The target is a CHRD domain-containing protein from Pseudomonadota, and the sequence shown may be a single domain of it. Its site combines strands with neighbouring loops and presents charged, aromatic and small side chains.

Target sequence: MQSRAVSHLMTRLVLVGGALFFSITAHAGEADVVAATATKTGENTYRFDVTVAHDDTGWDHYANVWQVIGPDGAIIGERILAHPHVNEQPFTRSLSGVSIPTDITGVTLRAGDLVHEFGGAELYLELPSEVGQTVTVSD

The starting binder was a nanobody (VHH): QVQLQESGGGLVQAGGSLRLSCAASGSISSFDFMGWYRQAPGKQRELVAVIEDGSTYYADSVKGRFTISRDNAKNTVYLQMDSLRPEDTAVYYCNAKNYGSSSGDYWGQGTQVTVSS

Co-folded model of the target and the binder:
């Protein structure tokens, strides 16, 4: 059994006549960005290496994309994740040649899956300023 | 503009082997994703094997029997198909993708593989 879909448990304590009732809400199956690396490869170009965690089960439910999001919410880069990674979790995929205007100094990395779309953990990354520099962020 | 051309398909008896080739008109080292898909009559096209970021992926139906590889000097991607079964009968398509700002999605015209029992 894959249990890496860590449920977000929200426990509510309800007391009724001396009995305890617990309500647990679990949010499983969202694709999380757990690490990201940006490398400046040219004046306006970057490579991203993004690590995604998701309890992929097969073609009906898998992480299918991660994106580079600008400060205004625009999609700057998109990496299609073309198949399930049931046994390769977490996993890292790269995207090269991403054009980012010089007035953008930081981006957000997010991941999506077929069922929940985008709703998991995101990471913010300040872009490297010099060609050849890298910046890495992790949860 | 990249063009892909498959070759190596044909008729083979069950248990036999074929090696498919996908020749590219440009450098394959620049692609984020290179893979093989197949489509049998009356079925949806399915992903068979992928090379990306130094990793390989295989569909469960072919794992252990098929091997994807590439030769950057020849700008060619290969699919070695061993222990072929009649259910492997399909048109096989080579696919190469780039993502991001210079995105592209390139397909060959396909090569027929027929496995007789």
């Amino acid at each position: 059994m894959q249990s890496r879909a860590v449920s977000h448990l929200m426990t509510r304590l309800v007391l009724v006549g001396g009995a305890l009732f617990f309500s647990i809400t679990a949010h499983a199956g969202e694709a999380d960005v757990v690490a990201a690396t940006a490398t400046k490869t040219g004046e306006n170009t970057y490579r991203f290496d993004v690590t995604v965690a998701h309890d992929d089960t097969g073609w009906d439910h898998y992480a299918n994309v991660w994106q580079v999001i600008g400060p205004d919410g625009a999609i700057i880069g998109e990496r299609i994740l073309a198949h399930p990674h049931v046994n390769e979790q977490p996993f890292t995929r790269s995207l090269s040649g991403v054009s980012i205007p010089t007035d953008i100094t930081g981006v957000t990395l997010r991941a999506g899956d077929l069922v929940h779309e985008f709703g998991g953990a995101e990471l913010y990354l300040e872009l490297p300023s010099e060609v050849g520099q890298t910046v890495t962020v992790s949860d | 503009q990249v063009q892909l051309q498959e070759s190596g398909g044909g008729l083979v008896q069950a248990g036999g082997s074929l090696r498919l080739s996908c020749a590219a008109s440009g450098s394959i080292s620049s692609f984020d994703f290179m893979g093989w898909y197949r489509q049998a009559p009356g079925k949806q096209r399915e992903l068979v094997a992928v090379i990306e970021d130094g990793s390989t992926y295989y569909a469960d139906s072919v794992k252990g029997r098929f091997t994807i590889s590439r030769d950057n000097a020849k700008n060619t991607v290969y699919l070695q198909m061993d222990s072929l079964r009649p259910e492997d009968t399909a048109v096989y398509y080579c696919n190469a993708k780039n993502y991001g700002s210079s995105s592209g999605d390139y397909w060959g015209q396909g090569t027929q593989v027929t496995v007789s029992s």

Numbering is sequential along each chain and follows no antibody scheme. All structures and binding changes came from computation, and none was measured.

At the start, the binder's Glu52 in CDR2 formed salt bridges with target Arg79 and Arg93 and a hydrogen bond with His83. Binder Asp53 paired with target Arg79, lay against Arg93 and hydrogen-bonded to Ser94. The binder's Tyr57 and framework Leu47 rested on target Trp59 and His83, while its Tyr99 in CDR3 leaned on Arg79. Each trial was built on the best design so far, called the baseline.

## Trial 1: E52Q, Y57G, Y99H

The substitution set E52Q, Y57G and Y99H was predicted to fall far short of the baseline. No reliable binding pose emerged. Glutamine removed the charge that had paired with two target arginines, glycine removed the ring lying on target Trp59 and His83, and histidine offered Arg79 a smaller, more polar ring. Any of these could have contributed.

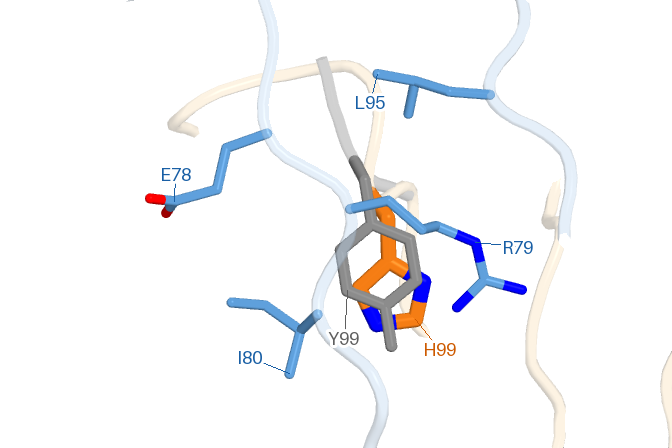
Y99H, overlaid on the earlier pose, with the old side chain gray, the new one orange, and target Glu78, Arg79, Ile80 and Leu95 blue. Dashes in these pictures mark polar contacts in a single prediction; the text counts only contacts that most of the models share.

## Trial 2: Y99F, G100Y

The predicted effect of Y99F and G100Y on binding was an improvement. In CDR3, Phe99 kept the contact with target Arg79 and added a backbone-to-backbone hydrogen bond with Ser96. Binder Gly100 had only grazed target Leu95, whereas Tyr100 lay against Ser96 and Gly97. Elsewhere, binder Val50 met target His83, and binder Asp53 stopped resting on Arg93.

A target glycine leaves backbone exposed for a flat ring to cover, which may have suited Tyr100, although neither substitution was tested alone. Both were carried forward.

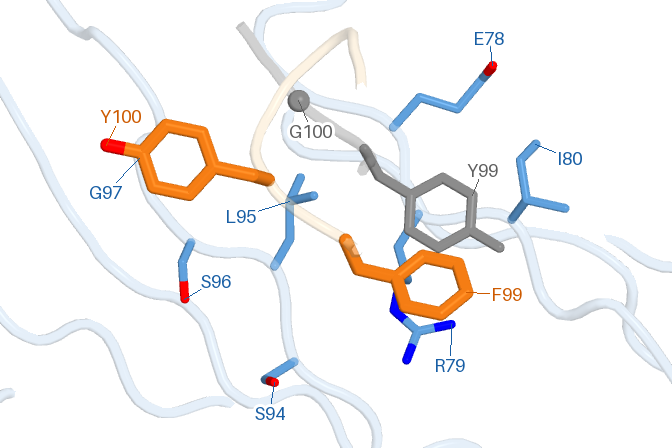
Y99F and G100Y with target Arg79, Leu95, Ser96 and Gly97.

## Trial 3: V50I, K97M, Y100W

Next to the baseline, the V50I, K97M and Y100W variant was predicted to bind far worse. It could not be placed with confidence. Binder Val50 had contacted target His83, Lys97 had brushed target Ala82, and Tyr100 had covered Ser96 and Gly97. Extra bulk at 50 or 100 may have crowded the interface, or the lysine's charge may have mattered.

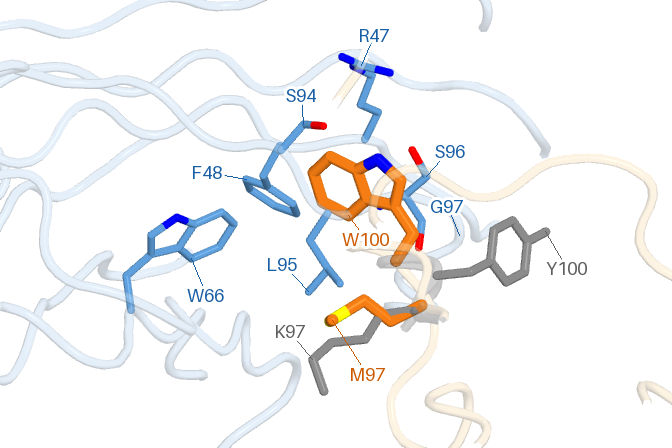
Y100W and K97M, overlaid on the earlier pose, with target Ser94, Leu95, Ser96 and Gly97.

## Trial 4: S103N

Modelled binding with S103N improved. Neither serine nor asparagine at this CDR3 position touched the target consistently. Elsewhere, binder Leu47 took over from Val50 in contacting target His83. These contacts did not readily explain the gain, but Asn103 joined the baseline.

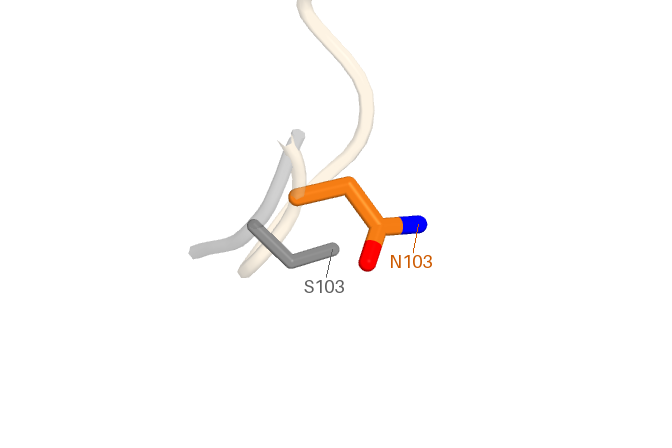
S103N, with no target residue near enough to be drawn.

## Trial 5: Y57F, S101L

The Y57F and S101L variant showed a loss in computed affinity. Binder Phe57 still lay against target Trp59, His83 and Pro84, but lacked the tyrosine's hydrogen bond to Trp59. In CDR3, Leu101 kept the serine's backbone bond to target Ser96. The missing hydroxyl at 57 was the most visible explanation, though a cost from the larger leucine could not be excluded.

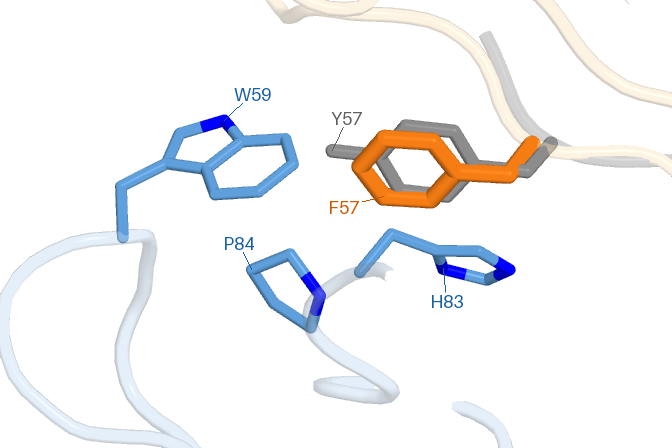
Y57F with target Trp59, His83 and Pro84.

## Trial 6: F33M, F99Q, S101A

Predicted engagement of the target by the F33M, F99Q and S101A variant waned sharply. No dependable complex was obtained. Phe33 in CDR1 had rested on target Ala82, and binder Phe99 on Arg79, so two rigid rings gave way to flexible chains that probably fitted less well. Binder Ser101 had bonded to target Ser96 through its backbone, which alanine could in principle also do.

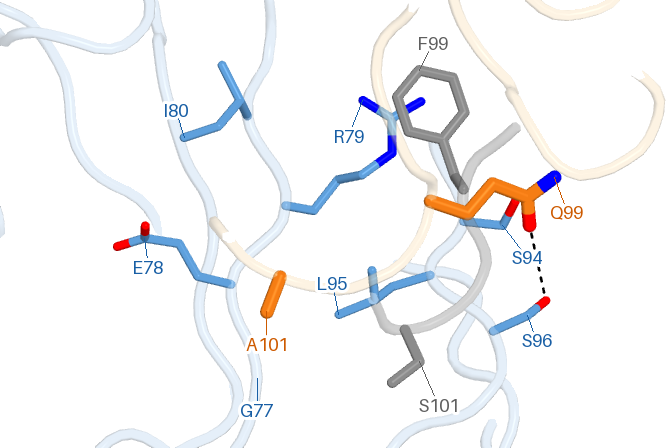
F99Q and S101A with target Arg79, Ile80, Leu95 and Ser96.

## Trial 7: Y57F, F99D

The pair Y57F and F99D was predicted to underperform the baseline by a wide margin. Its position on the target was uncertain. Binder position 57 again lost its hydroxyl, and position 99 lost its ring beside target Arg79. Since a Phe57 variant had kept its pose in trial 5, aspartate was the likelier cause. An opposite charge near an arginine apparently could not replace a broad contact surface.

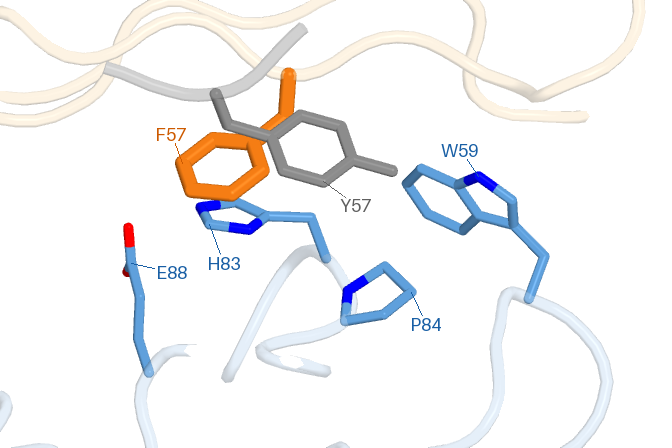
Y57F with target Trp59, His83, Pro84 and Glu88.

## Trial 8: E52D

Judged against the baseline, E52D brought an improvement in predicted binding. Binder Glu52 had bridged target Arg79 and Arg93. Asp52, one methylene shorter, gave up the Arg79 salt bridge, kept its interactions with Arg93, and now nestled against target His83 as well as hydrogen-bonding to it. A compact fit may have been worth more than the longer reach. Asp52 was retained.

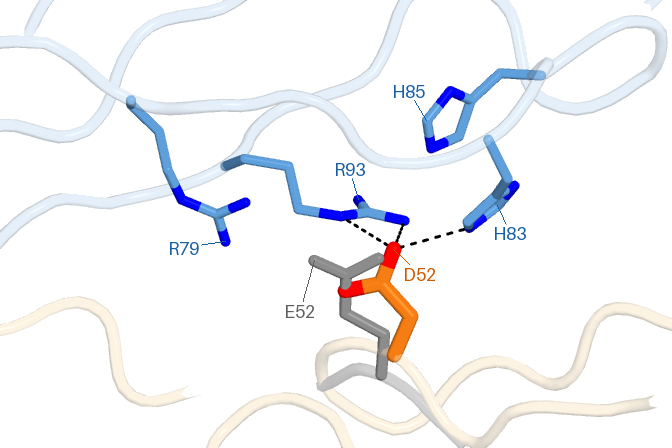
E52D with target Arg79, His83, His85 and Arg93.

## Trial 9: S55V

Compared with the baseline, the S55V variant was expected to bind worse. Ser55 in CDR2 had only skimmed target Glu88, and valine made similarly faint contact with Glu88 and Arg93. A nonpolar group beside charged residues may have hindered their hydration without burying useful surface, but the contacts gave little evidence.

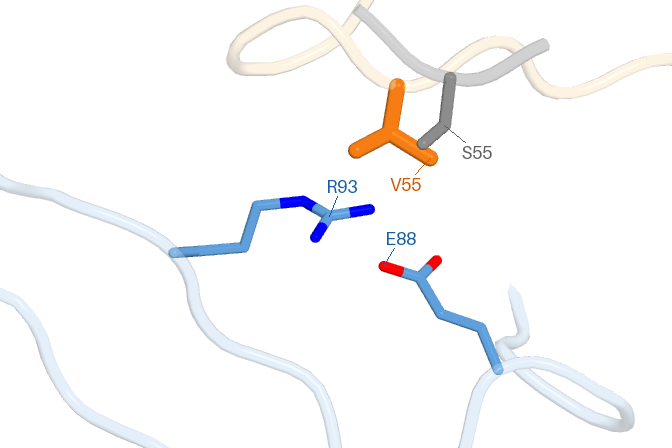
S55V with target Glu88 and Arg93.

## Trial 10: F33E, K97Y, Y100D

Predicted binding with F33E, K97Y and Y100D worsened greatly. The variant found no convincing pose. In the baseline, binder Phe33 and Lys97 both pressed on target Ala82, and Tyr100 covered Ser96 and Gly97. These uncharged target residues offered no counter-charge for a carboxylate, so exchanging rings for acids was plausibly costly. The bulkier Tyr97 may have added to the problem.

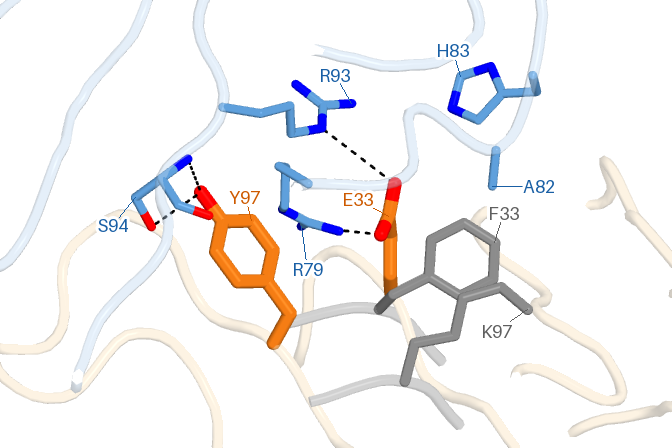
F33E and K97Y with target Arg79, Ala82, His83 and Arg93.

## Trial 11: S55H, F99L, S101R

Variant S55H, F99L and S101R showed a large loss in predicted affinity. Its interface could not be modelled reliably. Binder Ser55 had been marginal, but Phe99 had lain on target Arg79, and Ser101 by now bonded to the backbone of both Ser96 and Gly97 of the target. Losing the ring and replacing that small serine with a long cation were both plausible causes.

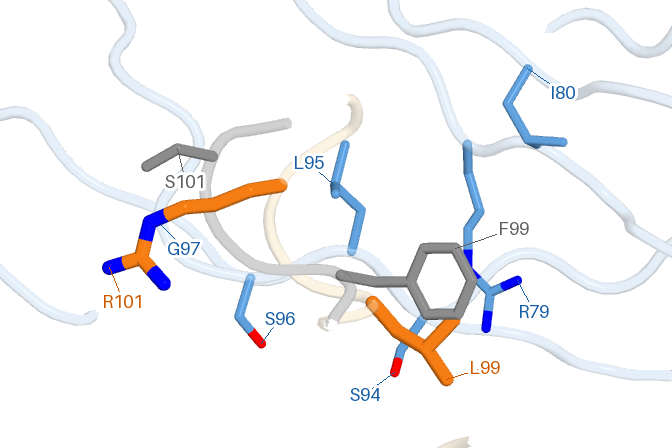
F99L and S101R, overlaid on the earlier pose, with target Arg79, Ser96 and Gly97.

## Trial 12: D52Q, F99M, S102W

With D52Q, F99M and S102W, modelled engagement of the target fell steeply. No trustworthy pose remained. Binder Gln52 could not reproduce the salt bridge to target Arg93, and Met99 had no ring for Arg79. Tryptophan also added considerable bulk where binder Ser102 had scarcely reached target Leu95. The three effects could not be separated.

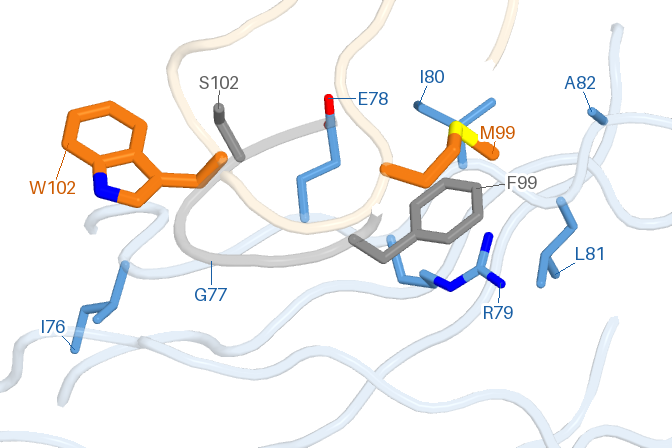
F99M and S102W with target Glu78, Arg79, Ile80 and Ala82.

## Trial 13: F99L

The single substitution F99L was predicted to perform far below the baseline. It alone was enough to leave the binder without a credible pose. Leucine is hydrophobic, but lacks the flat aromatic face that can stack on an arginine's guanidinium group. Target Arg79 therefore seemed to need such a face, which may also have positioned the binder's backbone for its bond to Ser96.

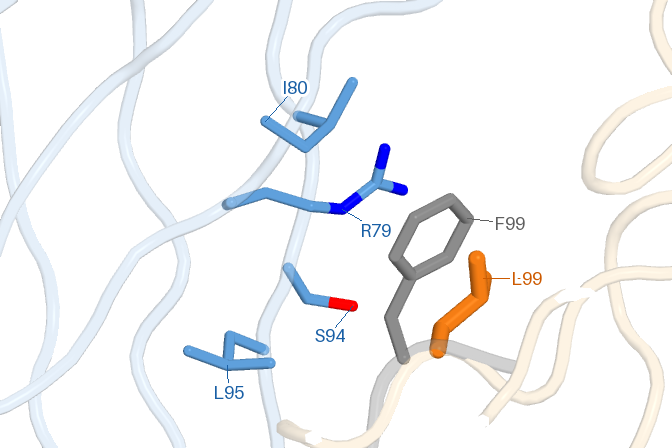
F99L, overlaid on the earlier pose, with target Arg79, Ile80, Ser94 and Leu95.

## Trial 14: Y57Q

The computed effect of Y57Q on binding was a large reduction. The binder's placement again became uncertain. Its Tyr57 had hydrogen-bonded to target Trp59 while fitting against Trp59, His83 and Pro84. Glutamine can form hydrogen bonds too, so the result suggested that this cluster of target rings needed an aromatic partner.

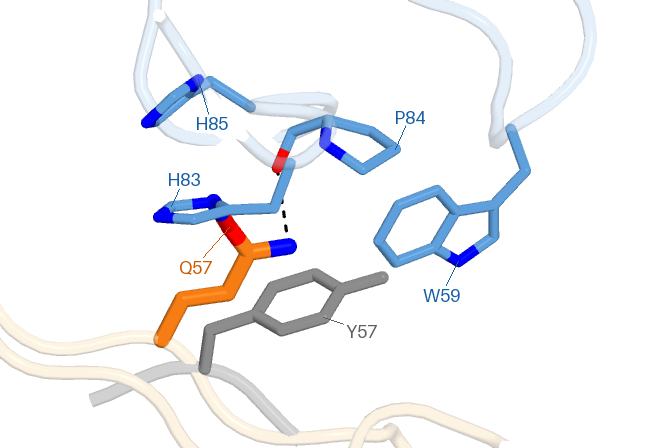
Y57Q with target Trp59, His83, Pro84 and His85.

## Trial 15: F99Y, S102T, G104K

Next to the baseline, the F99Y, S102T and G104K variant was predicted to bind better. Binder Tyr99 preserved the contact with target Arg79 and the backbone bond to Ser96, and added a hydrogen bond to Arg79. Binder Thr102, like serine, only brushed target Leu95, and position 104 had no lasting contact before or after. The new hydrogen bond was a reasonable explanation, though F99Y was not isolated. All three were carried forward.

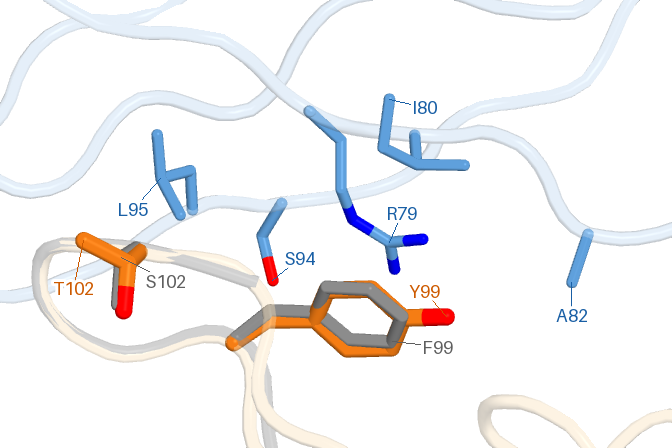
F99Y and S102T with target Arg79, Ile80 and Leu95.

## Trial 16: S101R

Predicted binding with S101R worsened greatly. Binder Arg101 kept the backbone bond to target Ser96 and added contact with Gly97, but the wider interface shifted. Binder Asp52 gained a salt bridge to target Arg79 and lost its hydrogen bond to His83, while binder Ser55 gained a hydrogen bond to Glu88. The binder's Lys97 came away from target Ala82, and its Asn103 from Arg79, which it had reached in the baseline. The long arginine may have pushed the binder into a poorer fit despite the new contacts.

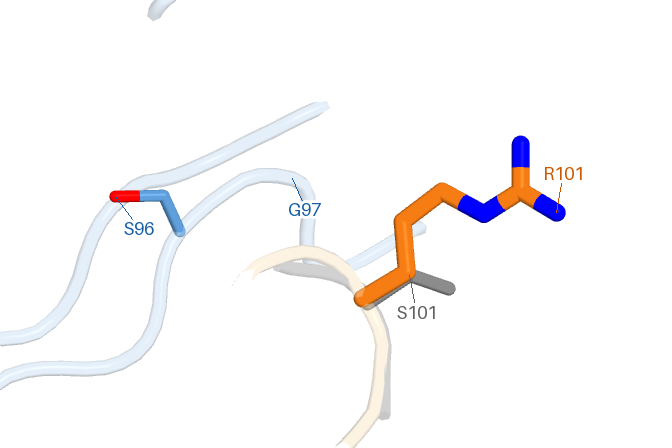
S101R with target Ser96 and Gly97.

## Trial 17: S55V, Y58R, T102S

The S55V, Y58R and T102S variant showed a large drop in computed affinity. Binder position 55 lost its faint contacts with target Glu88 and Arg93, and position 102 its light touch on Leu95. Position 58 in CDR2 made no consistent contact as either residue. Valine had already been unfavorable alone, but these small contact changes did not explain so large a drop.

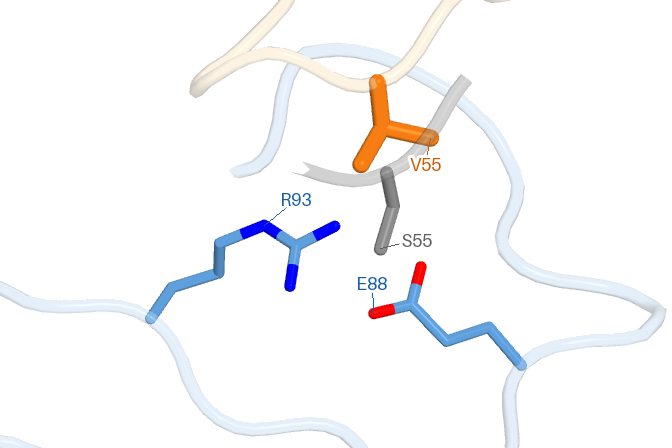
S55V with target Glu88 and Arg93.

## The final design

The best design came from trial 15: QVQLQESGGGLVQAGGSLRLSCAASGSISSFDFMGWYRQAPGKQRELVAVIDDGSTYYADSVKGRFTISRDNAKNTVYLQMDSLRPEDTAVYYCNAKNYYSTNKDYWGQGTQVTVSS

It carried E52D, G100Y, S102T, S103N and G104K, with position 99 back at tyrosine. It was predicted to bind far better than the start, through a confidently modelled interface. There, binder Asn103 hydrogen-bonded to the backbone of target Glu78 and Ile80 and lay against Arg79 and Ile80, contacts not seen when it was introduced.

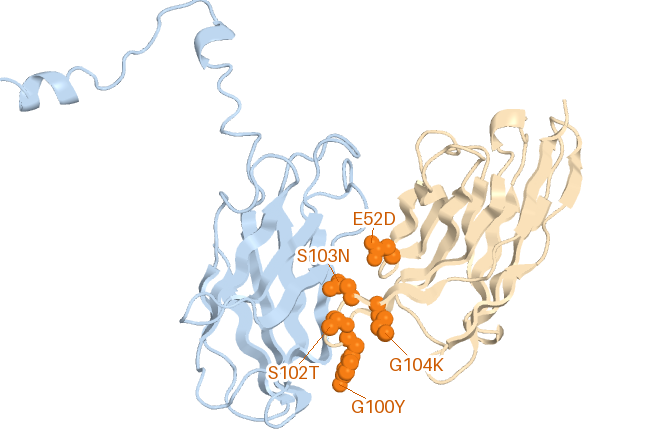
The final complex, with the target pale blue, the binder pale orange, and side chains that differ from the start as orange spheres.

## What this target wants

The predictions favored two aromatic anchors on the binder. Tyr57 fitted target Trp59, His83 and Pro84, and tyrosine or phenylalanine at 99 faced target Arg79, with tyrosine offering a hydrogen bond at both sites. They also favored a short acid at binder position 52, beside target His83 and Arg93, and asparagine at 103. A small serine at 101 suited the backbone pairing with target Ser96. Binder Tyr100 over target Ser96 and Gly97, and binder Phe33 and Lys97 on target Ala82, completed the core, although these were changed only in combination.

The clearest things to avoid were losing the ring at 57 or 99, arginine at 101 and valine at 55. Variants that neutralized position 52 or placed acids at 33, 99 or 100 also fared poorly in the predictions, always alongside other substitutions.